# Mutations in a minibinder against an AHSA1-like protein

The target is the Activator of Hsp90 ATPase AHSA1-like N-terminal domain-containing protein from Chlamydomonadales.

Target sequence: MAKWGEGDPRWLVEHRDDGKNVNGWHWEEKDRKEWTKARLAELFSGLVLHELEEAAEGEPTLLKVERLKELTGDASITTRKGNKRFAVFDLTVALAWEGTVAGSSSSVRGDIRVEEVHSTGDEDDYVYSVTVEGSGAAQTKLRSLVAGSAVQSKVYGTLAQCIQELRDQA

Starting binder sequence: QLHLSESFIEEMEEFIRKYGSKLLAKDLLRELRYYKEYGRLRNPWEYKMVKEAVESFEEYKKEMEHLNQ

Co-folded model of the target and the binder:
Amino acid sequence: MAKWGEGDPRWLVEHRDDGKNVNGWHWEEKDRKEWTKARLAELFSGLVLHELEEAAEGEPTLLKVERLKELTGDASITTRKGNKRFAVFDLTVALAWEGTVAGSSSSVRGDIRVEEVHSTGDEDDYVYSVTVEGSGAAQTKLRSLVAGSAVQSKVYGTLAQCIQELRDQA
Amino acid sequence: QLHLSESFIEEMEEFIRKYGSKLLAKDLLRELRYYKEYGRLRNPWEYKMVKEAVESFEEYKKEMEHLNQ
């Protein structure tokens, strides 16, 4: 019950009781979003997702993350009375990728988004999506590669490293 | 392993709304709603988070009982 029993004086005492609110029952958050953004940028910048130098014509030869494009949401470490701390986060990660296919000198670009990166979830909850700039055979091949499970696993493994480092701060 | 009654969860939710930080309260309330609906949580991090909140709430209740004496 929102009241601590009807014999409990809480509803009967409307004045502030400084002993209750100043006794450290509030959890506080130490913001870690900028740290997370910097660390993800470091881990993802230039990350090779696929490399095959002797690919057949039209097949992907190189795929890499160019950069962390955006981090939205929140990440923090919670504390109360110097006790028990958690990493709490709710993030969406946007990455810019760049790739090439054999027989072409021009690169193809696009985005990877990973949504639903929550402190109370896991990789099964993530929503992974891919876009590509432009159209054509190379774009189709590279988009399919980026959307595939091997690339997704490498992206998720890199996220897991950053998430573990954040949890280790708690 | 958690074994939480619905009435205990409702009291805990009020404690969390009053004392939780914004992001932590959102997470805890979501996990308690899931627990009320399914009788379980999904992974070890969820159990750790809820267990520590239970311990905090039990500490709070013990202190409030002391103040009422």
């Amino acid at each position: 019950m929102a009241k601590w029993g009807e014999g409990d004086p809480r509803w009967l005492v409307e004045h502030r009781d400084d002993g209750k609110n100043v006794n450290g029952w509030h959890w506080e958050e130490k913001d870690r979003k900028e740290w997370t953004k910097a660390r993800l940028a470091e881990l993802f910048s230039g990350l090779v997702l696929h490399e095959l130098e002797e690919a057949a014509e039209g097949e992907p030869t190189l795929l890499k993350v160019e950069r962390l494009k955006e981090l939205t949401g929140d990440a923090s470490i919670t504390t109360r009375k110097g006790n028990k701390r958690f990493a709490v986060f709710d993030l969406t990660v946007a990455l810019a990728w760049e790739g090439t296919v054999a027989g072409s000198s021009s690169s193809v670009r696009g985005d990877i988004r990973v949504e639903e990166v929550h402190s109370t979830g896991d990789e099964d909850d993530y929503v992974y999506s891919v876009t590509v700039e432009g159209s054509g055979a190379a774009q189709t091949k590279l988009r399919s590669l980026v959307a595939g499970s091997a690339v997704q696993s490498k992206v998720y493994g890199t996220l897991a490293q950053c998430i573990q480092e954040l949890r280790d701060q708690a | 392993q958690l074994h939480l009654s619905e009435s205990f969860i409702e009291e805990m939710e009020e404690f969390i709304r009053k004392y939780g930080s914004k992001l932590l309260a959102k997470d805890l309330l979501r996990e308690l709603r899931y627990y009320k609906e399914y009788g379980r949580l999904r992974n070890p991090w969820e159990y750790k988070m809820v267990k520590e909140a239970v311990e905090s709430f039990e500490e709070y209740k013990k202190e409030m009982e002391h103040l009422n004496q």

All structures and effects described here come from computation, not from experiment.

1. Would the E46G design bind better or worse than the incumbent, the best design so far (here, the starting binder)? Prediction: Better. Glu46, in the binder's third helix, rests against target Thr120, which glycine only grazes. Binder Glu55 also loses its salt bridge to target Lys84. Lost contacts do not explain a gain, though a charged side chain may be costly so close to the target's loop. E46G is carried forward.

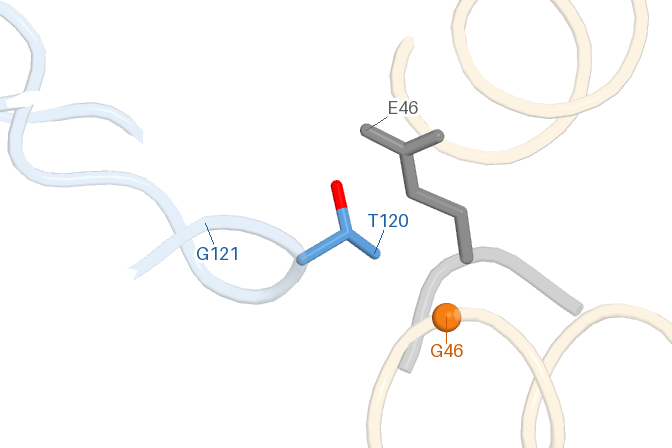
E46G beside target Thr120 and Gly121, with the old side chain gray, the new one orange and target residues blue. Each close-up shows one of several predicted models, with close polar atoms joined by dashes; the text goes by what most predictions agree on, which may be fewer bonds.

2. Would E52Y hurt how the binder sticks to the target? Prediction: No, it likely has no real effect. In the third helix, Glu52 lies against target Phe86. Tyrosine keeps that contact, reaches target Lys84 and Trp27, and hydrogen-bonds to the latter, while binder Glu63 picks up target Asn21. The extra contacts bring no clear benefit, and the incumbent stays.

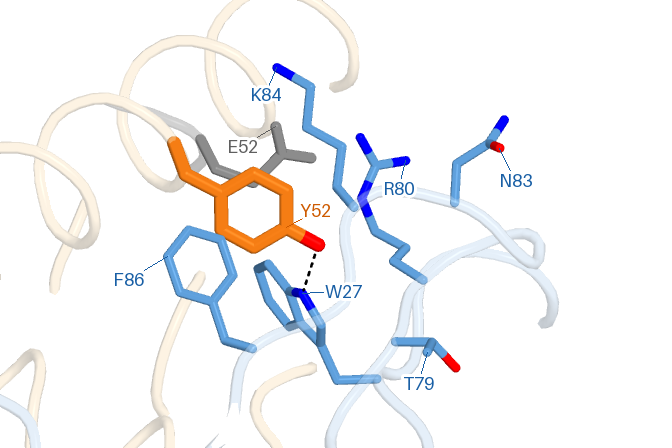
E52Y with target Trp27, Arg80, Lys84 and Phe86.

3. Does the S21Y design bind more tightly or more loosely than the incumbent? Prediction: Neither; it binds about as well. Binder loop residue Ser21 contacts target Trp27 and hydrogen-bonds to Glu29. Tyrosine spreads over target Trp27 through Glu29 without that bond. The binder shifts, gaining salt bridges to target Arg80 but losing backbone hydrogen bonds to Trp27 and Glu29. These changes may cancel, and Ser21 is kept.

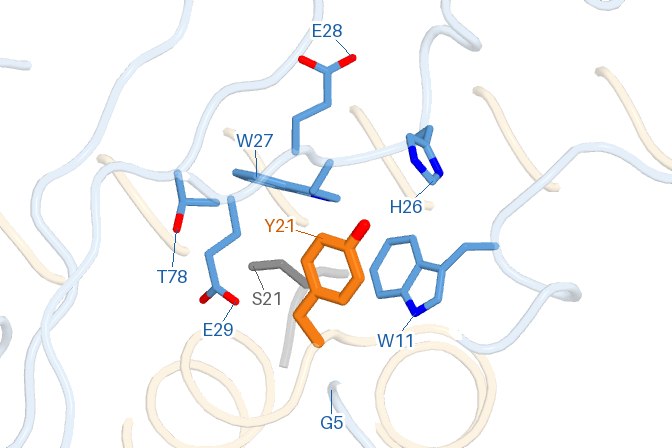
S21Y with target Trp27, Glu28 and Glu29.

4. Does R42M hurt binding? Prediction: No, binding is essentially unchanged. Arg42, in a binder loop, only brushes target Thr120 and Asp125 in the incumbent, and methionine touches target His118 and Thr120 just as lightly. The binder repositions, with its Tyr19 trading target His26 and Trp27 for Trp11. Neither side chain at position 42 seems to contribute much, and the incumbent stands.

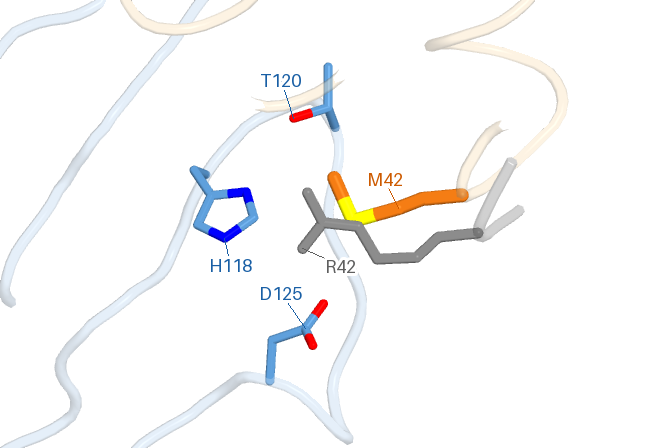
R42M with target His118, Thr120 and Asp125.

5. Would L24T tighten or loosen the grip on the target? Prediction: Loosen it, by a wide margin. Leu24, in the binder's second helix, nestles against target Trp27, Thr78 and Val88. With threonine, the binder cannot be placed reliably, so its new contacts are unknown. Threonine is shorter, more polar and less suited to a helix, and probably fails to cover this largely nonpolar patch. Leu24 stays.

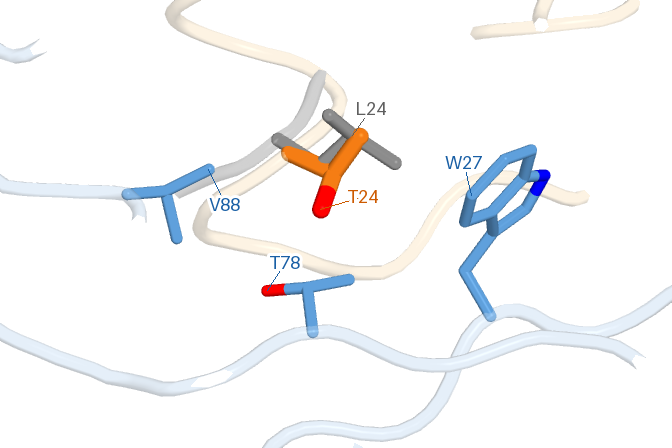
L24T, with the variant laid onto the earlier design's pose, beside target Trp27, Thr78 and Val88.

6. Can the W45I design out-bind the incumbent? Prediction: Yes, it can. At this position in the third helix, both tryptophan and isoleucine lean on target Arg167. The partner is the same, so the contacts leave the gain unexplained, although a compact hydrophobic side chain may fit more easily than a broad ring. W45I is carried forward.

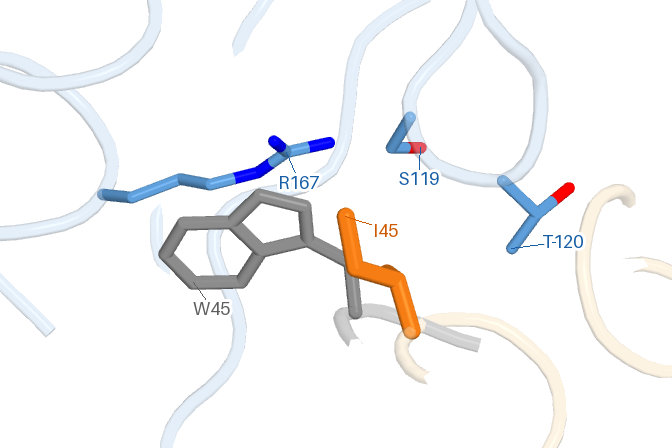
W45I with target Ser119, Thr120 and Arg167.

7. Would the K48E design bind better or worse than the incumbent? Prediction: Better. Lys48, in the third helix, makes only glancing contact with target Phe86, whereas glutamate forms a salt bridge with target Lys84. Replacing a like charge with an opposite one plausibly explains the gain. Hydrogen bonds also appear from binder Ser21 to target Thr78 and from binder Glu52 to target Asn83. K48E joins the incumbent.

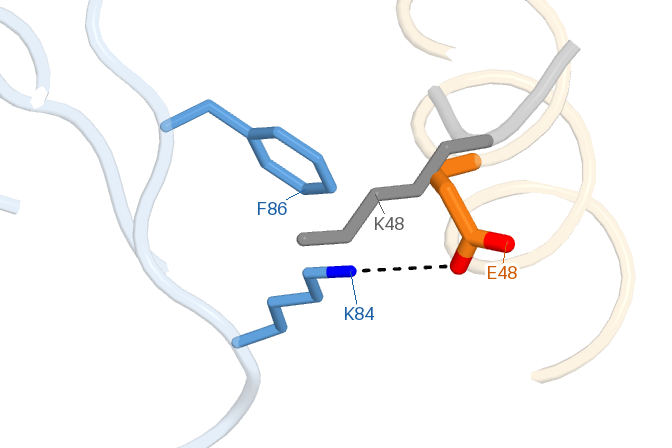
K48E with target Lys84 and Phe86.

8. Would H66K hurt the binder's hold on the target? Prediction: No, a real effect is unlikely. Position 66 lies near the end of the third helix, where neither histidine nor lysine keeps lasting contact with the target. The added charge apparently has no partner, and His66 remains.

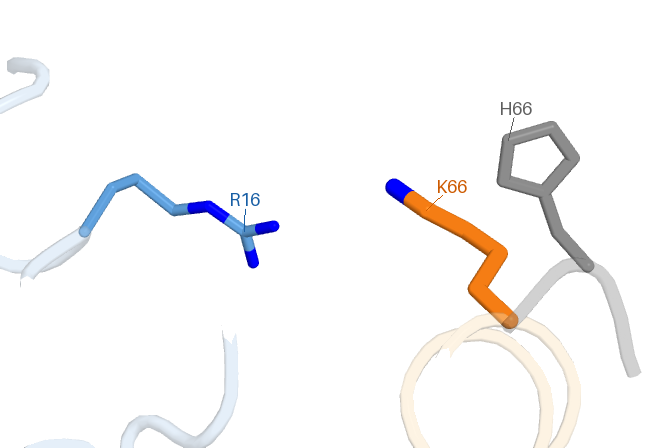
H66K with target Arg16.

9. Does a design combining G20M, D27A and E59Y bind more tightly or more loosely than the incumbent? Prediction: More tightly. In a binder loop, Met20 settles on target Trp27, which glycine hardly reached. In the second helix, Ala27 gives up aspartate's hydrogen bond to target Ser119. In the third, Tyr59 loses glutamate's salt bridge to target Arg80 but keeps Trp25 and extends over Asn23 and Gly24. The binder shifts, moving its Phe15 from target Trp27 to Trp25. Better nonpolar coverage around these tryptophans may outweigh the lost polar bonds, but no single mutation can be credited. All three are carried forward.

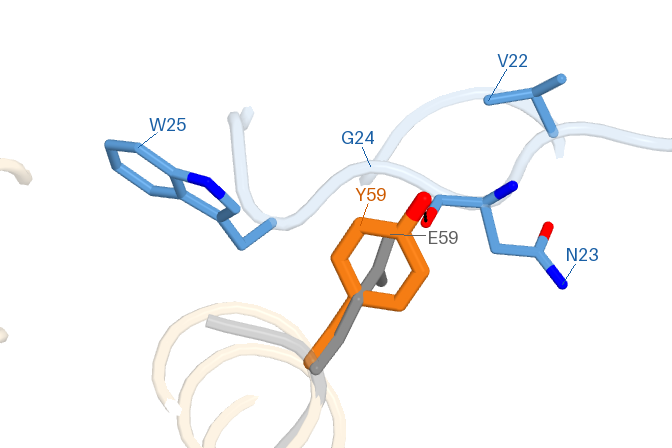
E59Y, with the old binder laid onto the new pose, beside target Val22, Asn23, Gly24 and Trp25.

10. Does Y19K hurt binding? Prediction: No, it stays much the same. Tyr19, in the first helix, sits against target Trp25, and so does lysine, presumably through the carbon stretch of its side chain. The pose changes and the binder's N-terminal segment gains hydrogen bonds to target Arg10 and Leu12, without a net advantage. The incumbent holds.

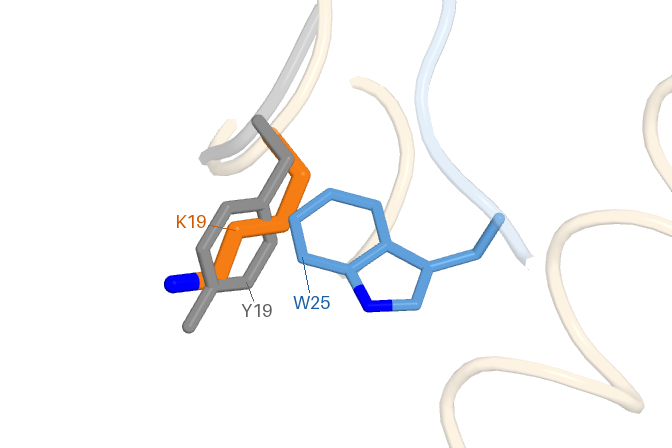
Y19K, with the old binder laid onto the new pose, beside target Trp25.

11. Would E31R, A53M and E63Q together tighten or loosen the grip? Prediction: Loosen it. In the second helix, Arg31 still touches target Thr120 but lacks glutamate's hydrogen bond to it. In the third helix, two faint contacts become firmer: Met53 presses on target Trp27, and Gln63 hydrogen-bonds to target Trp25. The binder moves, and its Arg42 loses a salt bridge to target Asp125. The lost hydrogen bond or crowding by methionine could be responsible, but the effects cannot be separated. None of the three is kept.

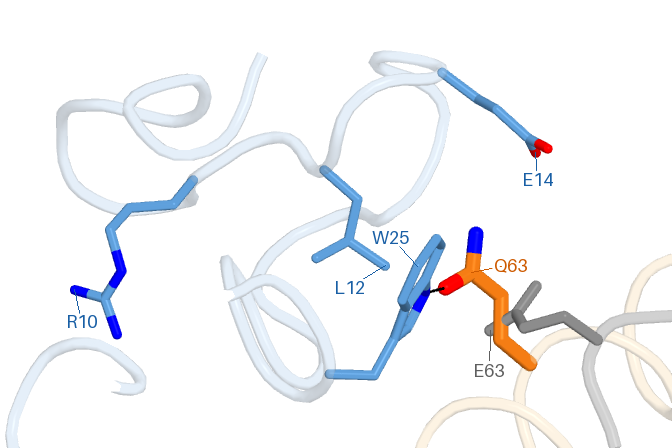
E63Q with target Arg10, Leu12, Glu14 and Trp25.

12. Can the M49W design out-bind the incumbent? Prediction: No, it falls far short. Met49, in the third helix, fits against target Phe86 and Thr120. Tryptophan also reaches target Val88 and Ser119, but the binder is displaced and its Glu52 no longer rests on target Arg80. A rigid ring is probably too bulky for a space that suits flexible methionine, even though it touches more residues. Met49 stays.

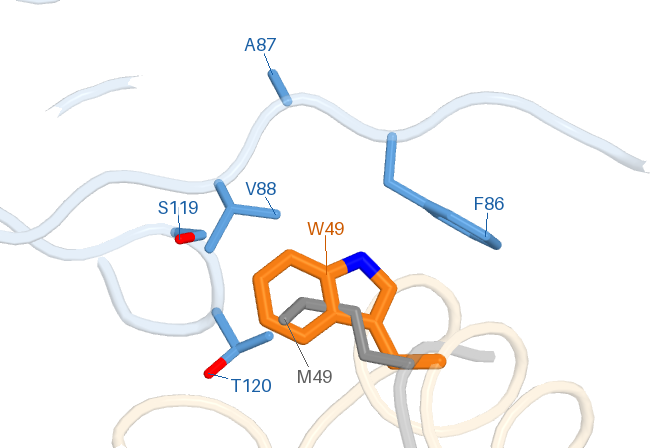
M49W with target Phe86, Val88, Ser119 and Thr120.

13. Would the E55D design bind better or worse than the incumbent? Prediction: Neither; about the same. Glu55, in the third helix, forms a salt bridge with target Arg80. Aspartate preserves it and lies against that arginine, which also gains contacts with binder Glu52 and Ser56. Either acid seems long enough to serve, and the incumbent is unchanged.

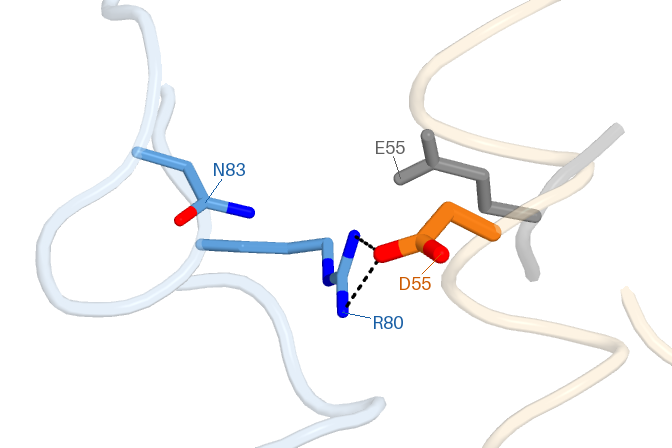
E55D with target Arg80 and Asn83.

14. Would K18V hurt how the binder sticks to the target? Prediction: No, it should make little difference. Neither lysine nor valine at this position in the first helix engages the target consistently, which probably explains why losing the charge is tolerated. Lys18 is retained.

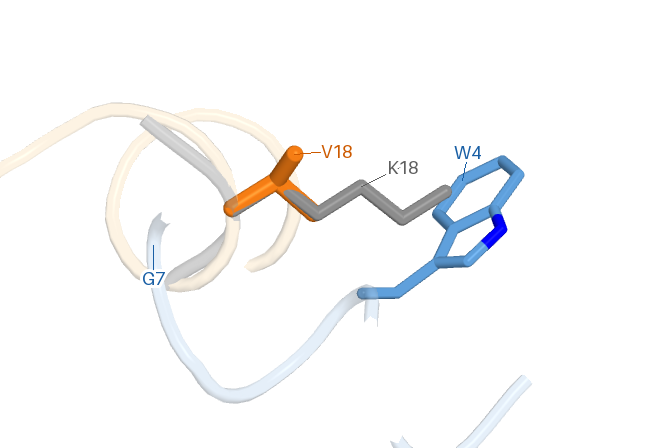
K18V, with the old binder laid onto the new pose, shown with target Trp4 and Gly7.

15. Does the R42P design bind more tightly or more loosely than the incumbent? Prediction: Neither; the two are about level. In this incumbent, loop residue Arg42 has a salt bridge to target Asp125. Proline makes no stable contact, the pose shifts, and binder Met49 leaves target Thr120. Together with R42M, this suggests that the arginine is dispensable, perhaps because water competes for its charge. The incumbent stays.

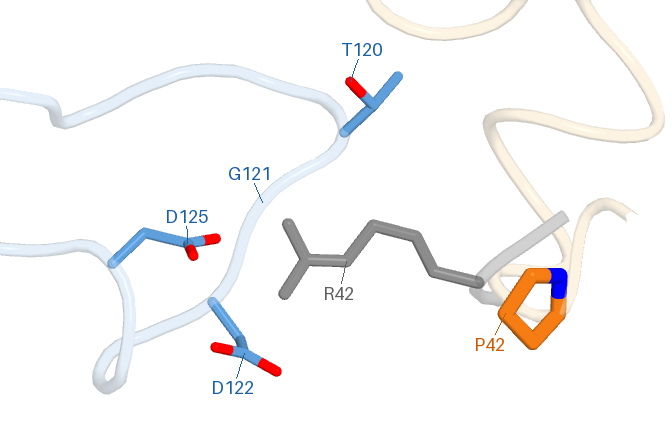
R42P with target Thr120, Gly121, Asp122 and Asp125.

16. Does Y19M hurt binding? Prediction: No, binding is essentially unchanged. Methionine keeps tyrosine's contact with target Trp25 and adds Gly5, while some packing is lost elsewhere, including binder Leu24 against target Thr78. Tyrosine, lysine and methionine all fare alike, so this spot in the first helix seems to accept varied long side chains. Tyr19 remains.

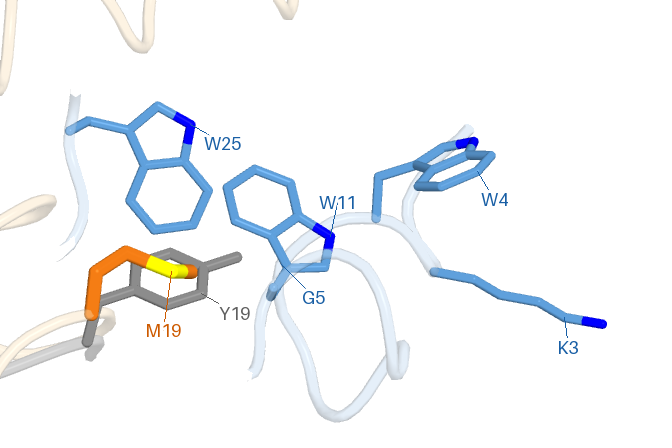
Y19M with target Gly5, Trp11 and Trp25.

17. Would H66K, made in the present incumbent, tighten or loosen the grip? Prediction: Likely neither. The binder sits somewhat differently, but histidine and lysine again find no steady partner on the target. This end of the third helix appears to remain outside the interface, and the mutation is not kept.

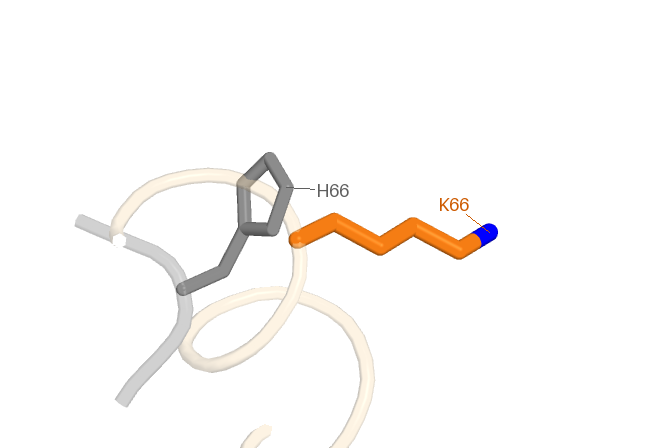
H66K, with no target residue close enough to be drawn.

18. Can the E63Y design out-bind the incumbent? Prediction: No, it ties. Glu63, in the third helix, only skims target Trp25. Tyrosine makes fuller contact, while binder Glu52 loses its packing against target Arg80. Binder Phe15, Tyr19, Tyr59 and Tyr60 already surround that tryptophan, so another ring may have little to add. Glu63 stays.

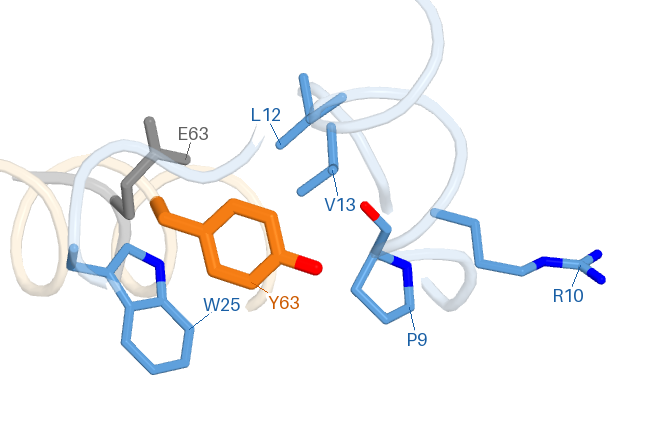
E63Y with target Arg10, Leu12 and Trp25.

19. Would the S56L design bind better or worse than the incumbent? Prediction: Worse. Ser56, in the third helix, lies against target Trp27 and hydrogen-bonds both to it and to the backbone of target Trp25. Leucine touches target Trp25 and His26 but has no hydroxyl for those bonds. The binder shifts, and its Phe15, Met49 and Glu52 each lose a contact. The site probably needs a small polar residue, and Ser56 is kept.

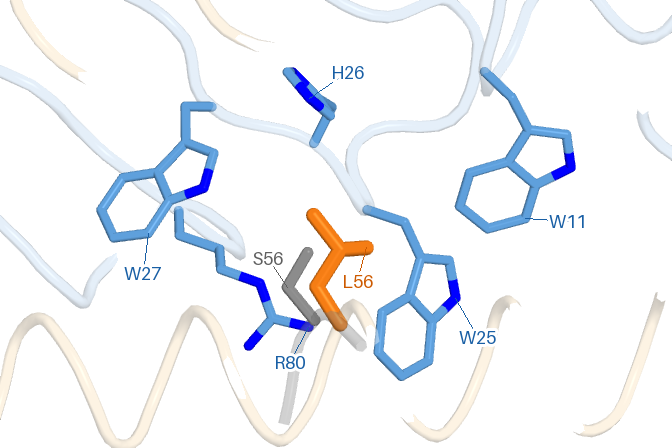
S56L with target Trp25, His26, Trp27 and Arg80.

The best design overall is design 9, which carries E46G, W45I, K48E, G20M, D27A and E59Y. It is predicted to bind far better than the starting binder, and its interface is modelled with confidence.

Final binder sequence: QLHLSESFIEEMEEFIRKYMSKLLAKALLRELRYYKEYGRLRNPIGYEMVKEAVESFEYYKKEMEHLNQ

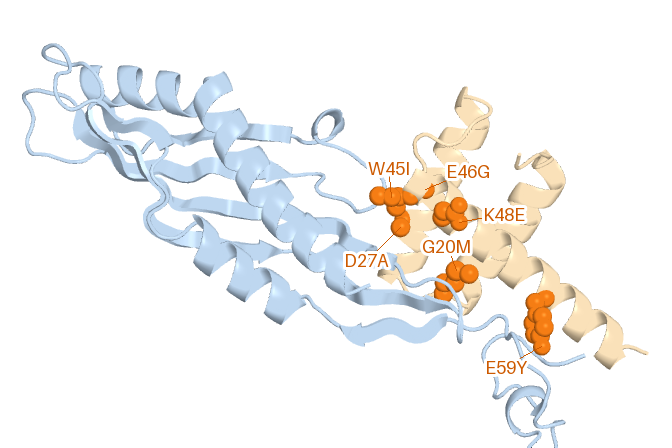
The whole final complex, with the target pale blue, the binder pale orange and side chains that differ from the start as orange spheres.

Against this target, the predictions favor nonpolar coverage of Trp25, Trp27 and the neighboring strands. Binder Phe15, Tyr19, Tyr59 and Tyr60 gather around target Trp25, binder Met20 and Leu24 cover target Trp27, and binder Leu23 lies on target Val88 and Phe89. Single mutations argue most clearly for a hydrophobic leucine at binder position 24, a flexible methionine at 49 and a small hydrogen-bonding serine at 56. Near target Arg167 and Thr120, the smaller Ile45 and Gly46 are preferred to the binder's original residues.

The predictions also favor an acid at binder position 48, near target Lys84. Other polar links join binder Glu52 and Glu55 to target Arg80, binder Lys26 and Arg30 to target Asp90, and binder Glu31 to target Thr120, though none is shown to be essential by itself. The mutations tried singly at binder positions 18, 19, 21, 42, 52, 55, 63 and 66 make little predicted difference. The changes to avoid are a short polar residue at 24, a bulky ring at 49, a larger nonpolar residue at 56, and the combination of E31R, A53M and E63Q.